User: What surface of the yeast protein YDL144C does this nanobody cover?

Target: MSRILVIGAGGVGVITALSLWLKKESDVSLVVRSDYDRVLKHGYTIESCDYGRLEGWRPHHIYSSVEDAASAADNQGYNYIVVTTKNIIDGPVNSRVSNIIRPVLEKNKELHGPQLTTHILLVQNGIDIEKEIWAEFPREQYRYTVLSGIQLIGSTKIGSGHISQVGQDHLSCGAFDPQDAAAIQAANDFVRMYSNEGQNFVEFDPRVRYSRWKKLLYNAAINTSTALVGLDVPRCLEFGVNKKSTEIEVFHPAMREIIAIAASEGIIIEEEFITMFTEITRKKVFKPSMCVDCEKGQLMELEVILGNPIRIAKRNGVATPTLSILYNLLVLVQAKLKERKGLLKFDEKTATLVDE

Starting nanobody: EVQLVESGGGLVKPGGSLRLSCAASGFTFSDYAAAWFRQAPGKEREFVSAISSGGRTVYADSVKGRFTISRDNAKNSLYLQMNSLRAEDTAVYYCAAKTPKTYKWGEWDYWGQGTLVTVSS

Expert: It covers several helices and neighbouring loops, where acidic side chains lie beside nonpolar patches. All structures and binding outcomes here are computed predictions, not laboratory measurements. Numbering is sequential along each chain, with no antibody scheme.

User: What does K101W do?

Expert: It ranks far worse, so the start remains the running best. Both lysine and tryptophan at this CDR3 position only graze target P178 and Q179. Elsewhere, binder R56 loses its salt bridge to target E272 and binder V58 its contact with target I268, suggesting that the bulky ring disturbs the wider fit.

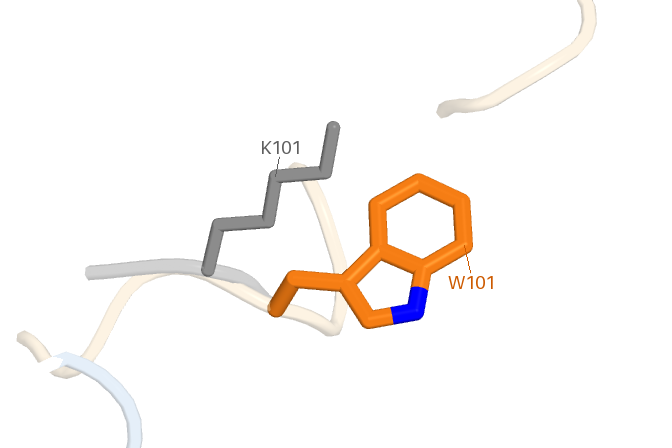
K101W, with the old side chain gray and the new orange; target residues, blue in close-ups, are too distant to appear here. Here and below, any dashes link polar atoms that lie close in one sampled model; the text counts only contacts that most of the models share.

User: And K104L+E107Q?

Expert: This design also ranks far worse and is dropped. Before and after, CDR3 position 104 brushes target R209, while 107 has no lasting contact. Hydrogen bonds disappear from binder K98 to the target's E265 backbone and from binder W105 to target E130. The loop may shift, but neither mutation can be blamed alone.

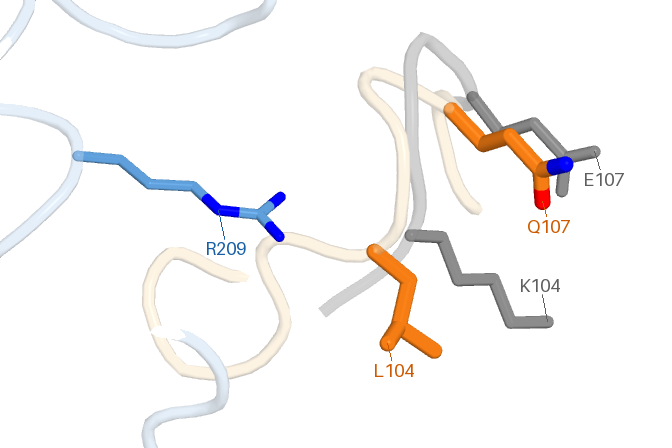
K104L+E107Q, shown with target R209.

User: What about A33V?

Expert: It ranks better and becomes the running best. In CDR1, alanine scarcely reaches target G266, whereas valine rests against both G266 and I268. Its extra methyl groups probably fill space over this nonpolar patch.

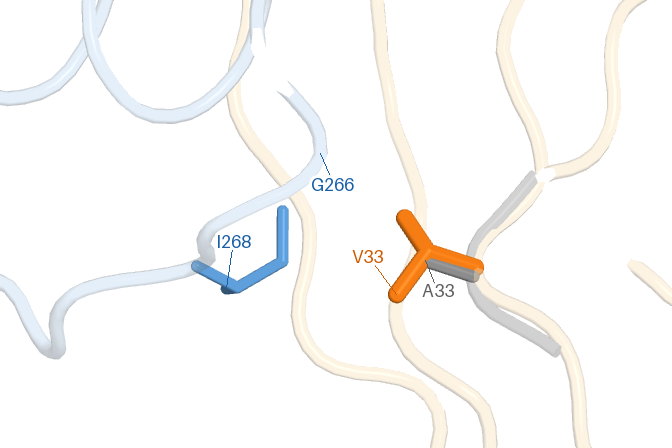
A33V beside target G266 and I268.

User: How does T99N fare?

Expert: The design ranks slightly better, so N99 is carried forward with V33. Neither threonine nor asparagine at this CDR3 position touches the target consistently, so contacts do not explain the gain.

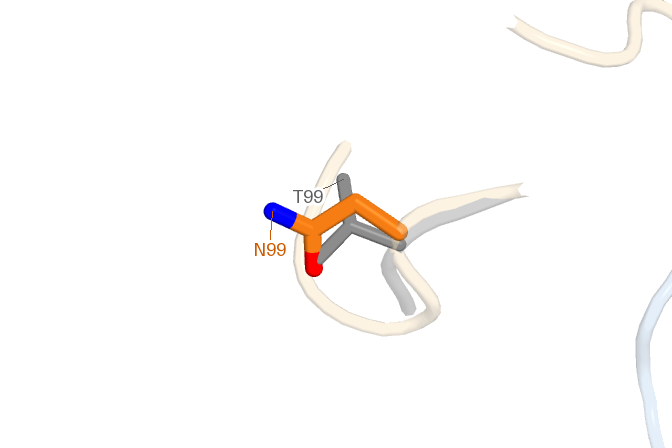
T99N, with no target residue near enough to draw.

User: What happens with G106H?

Expert: The rank is about the same, and glycine stays. In CDR3, histidine keeps the backbone hydrogen bond to target E265, adds hydrogen bonds to D128, E265 and R315, and lies against E265, I312 and R315. Binder K64 loses its salt bridge to target E271, which may offset those additions.

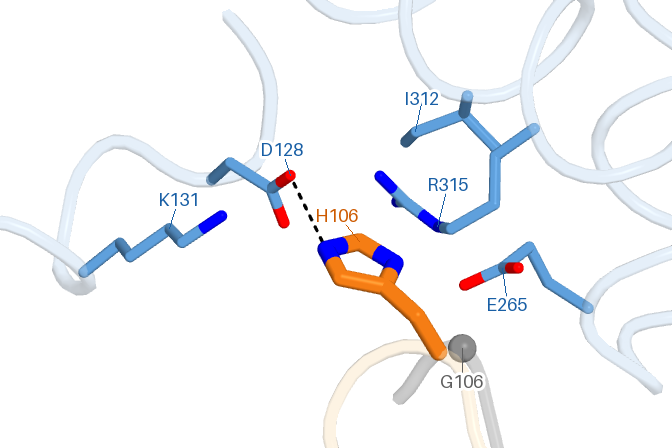
G106H among target D128, K131, E265, I312 and R315.

User: And V33S?

Expert: It ranks worse, so valine stays. Small, polar serine only skims target G266 and I268. Other contacts come and go, with binder R45 gaining a hydrogen bond to target N316 and binder K98 losing its bond to target E265, but the lost nonpolar packing is the simplest explanation.

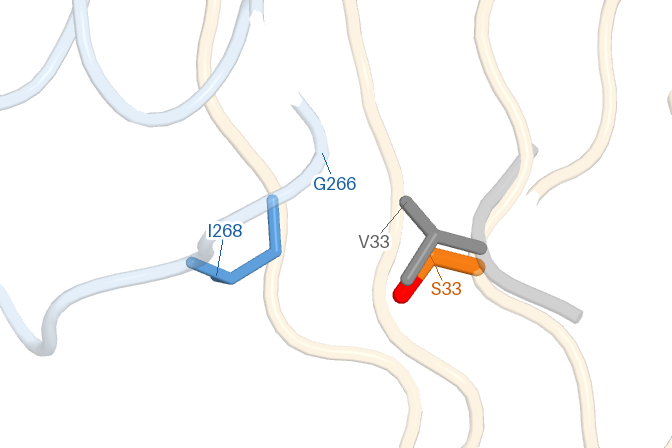
V33S beside target G266 and I268.

User: What about V33A+D61E+E107Q?

Expert: Together they rank worse and are discarded. Alanine gives up target I268 and hardly reaches G266. Framework position 61 and CDR3 position 107 make no stable target contact in either form, so V33A is the likeliest cause, though this design does not isolate it.

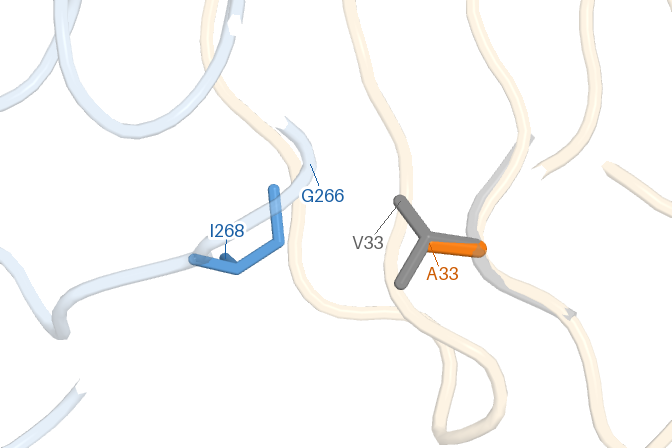
V33A with target G266 and I268.

User: How does W105Y do?

Expert: It ranks about level with the running best and is not kept. In that design, this CDR3 tryptophan leans on target K131. Tyrosine contacts E130, K131 and W134, with hydrogen bonds to E130, W134 and the K131 backbone, yet these bring no clear predicted benefit.

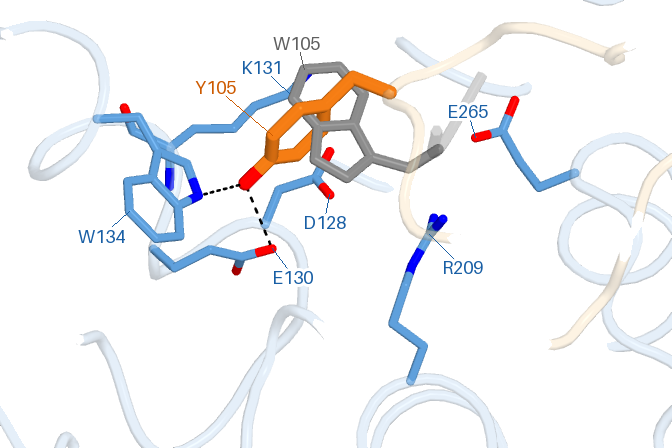
W105Y among target D128, E130, K131, W134, R209 and E265.

User: And W105Y+G106H+E107Q?

Expert: This combination ranks slightly better, and all three mutations join the running best. Where tryptophan meets target K131, binder Y105 fits against E130, K131 and W134 and hydrogen-bonds to E130. Binder H106 replaces glycine's backbone bond to target E265 with side-chain bonds to D128 and E265, and nestles against E265, I312 and R315. Position 107 still has no steady partner. Polar rings plausibly suit this acidic patch, but neither improves the rank alone, so the credit belongs to the set.

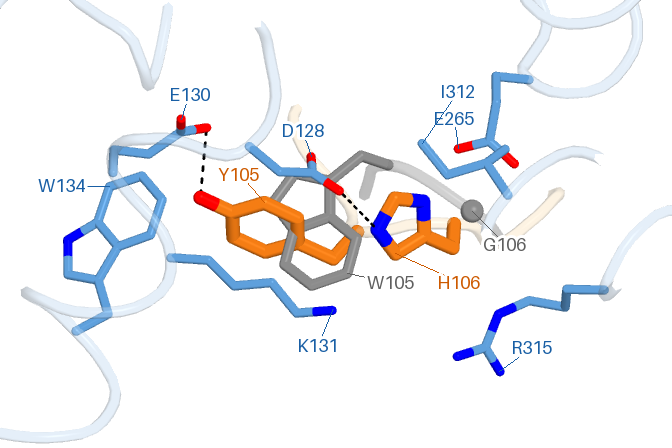
W105Y+G106H with target D128, E130, K131, W134, E265, I312 and R315.

User: What does A60V+Y105F do?

Expert: The rank hardly moves, and neither is adopted. Phenylalanine keeps the packing against target E130, K131 and W134 without the hydrogen bond to E130, suggesting that the ring matters more than the hydroxyl. Framework position 60 has no lasting contact either way, and binder F37 loses touch with target S264.

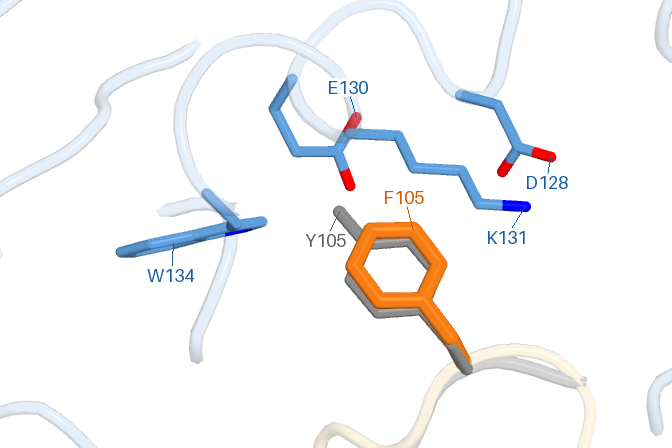
Y105F beside target D128, E130, K131 and W134.

User: And A60V+K98R+Y105W?

Expert: It ranks about the same, leaving the running best unchanged. In CDR3, arginine at 98 behaves like lysine, bonding to the target's E265 backbone while sitting near the similarly positive R209. Tryptophan keeps tyrosine's packing partners but lacks its bond to target E130. Position 60 remains unengaged, and binder F37 again loses target S264.

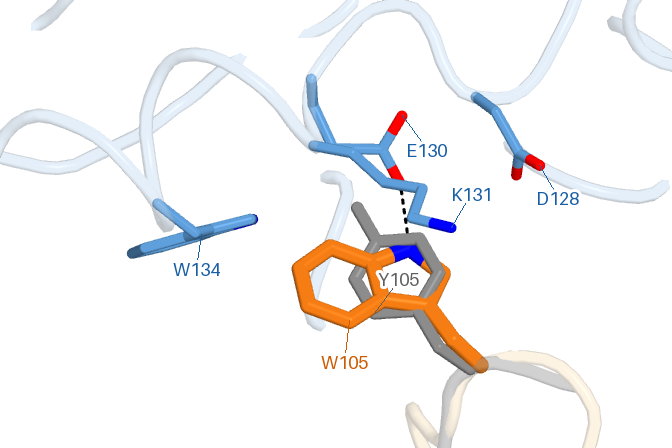
Y105W with target D128, E130, K131 and W134.

User: What about V33A+Y105W?

Expert: That pair ranks worse and is set aside. Here tryptophan retains both the packing and the hydrogen bond to target E130, while alanine loses I268 and only grazes G266. Binder A50 gains contact with target A263, apparently without compensating. The other designs varying position 33 point to the missing valine as the cause.

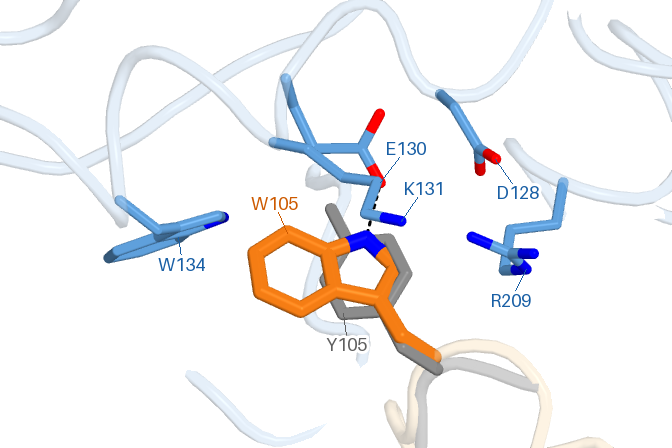
Y105W among target D128, E130, K131, W134 and R209.

User: How does A60V fare alone?

Expert: Its rank is essentially unchanged, so alanine stays. Neither side chain steadily meets the target. The contact between binder F37 and target S264 disappears, as in every design with A60V, at little apparent cost.

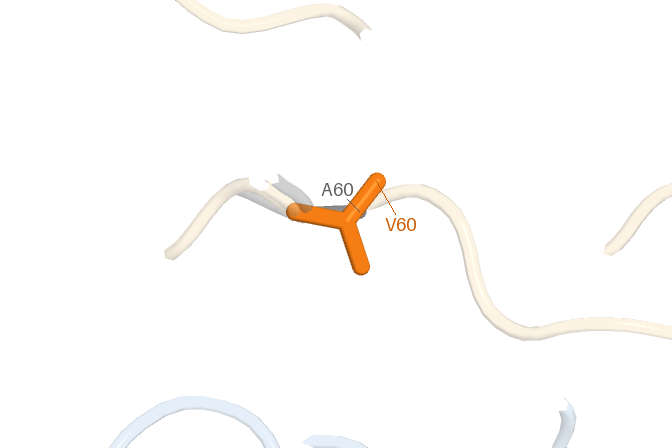
A60V, with no target residue close enough to show.

User: And H106K?

Expert: It ranks worse, so histidine is retained. Lysine forms a salt bridge with target D128 and still lies against E265 and I312, but loses the hydrogen bond to E265 and the packing with R315. Binder Y105 also switches its hydrogen bond from target E130 to D128. Lysine's charge sits near target K131 and R315, so repulsion may outweigh the salt bridge, a cost that glycine and mostly neutral histidine avoid.

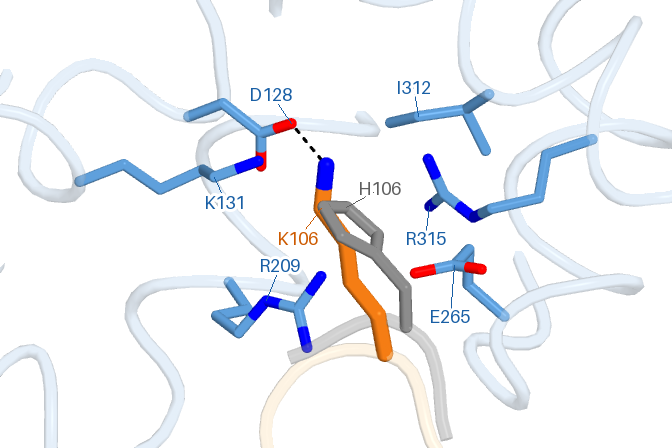
H106K among target D128, K131, R209, E265, I312 and R315.

User: Which design is best overall?

Expert: A33V+T99N+W105Y+G106H+E107Q ranks far better than the start, and its interface is predicted with confidence.

Its sequence: EVQLVESGGGLVKPGGSLRLSCAASGFTFSDYVAAWFRQAPGKEREFVSAISSGGRTVYADSVKGRFTISRDNAKNSLYLQMNSLRAEDTAVYYCAAKNPKTYKYHQWDYWGQGTLVTVSS

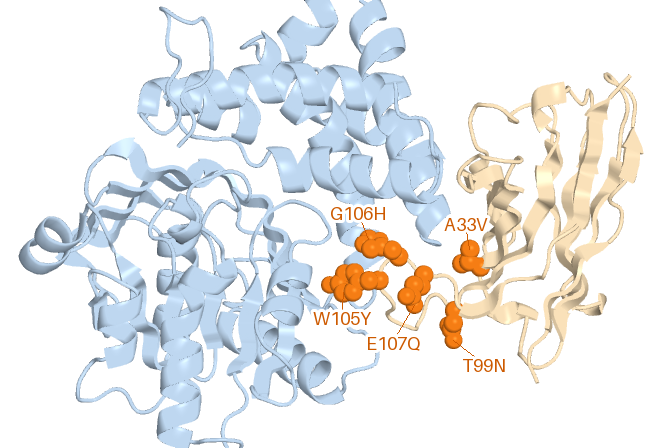
The whole final complex, with the target pale blue, the binder pale orange and side chains that differ from the start as orange spheres.

User: What does this target want from a binder?

Expert: The predictions favor valine at binder position 33, covering target G266 and I268. At 105, all three aromatic residues tried fit against target E130, K131 and W134, with a slight edge for tyrosine combined with H106 and Q107. That histidine offers packing and hydrogen bonds amid mixed charges. N99 is mildly favored for unclear reasons.

Unmutated positions carry much of the modelled interface. Binder F37, F47, V58 and W108 supply nonpolar surface around target A263 and S264, binder Y103 bonds to target E130, and binder R56 and K64 pair with target E272 and E271.

The predictions disfavor alanine or serine at 33, lysine at 106, K101W and K104L+E107Q. Those last two designs suggest that residues with little target contact are not necessarily free to change.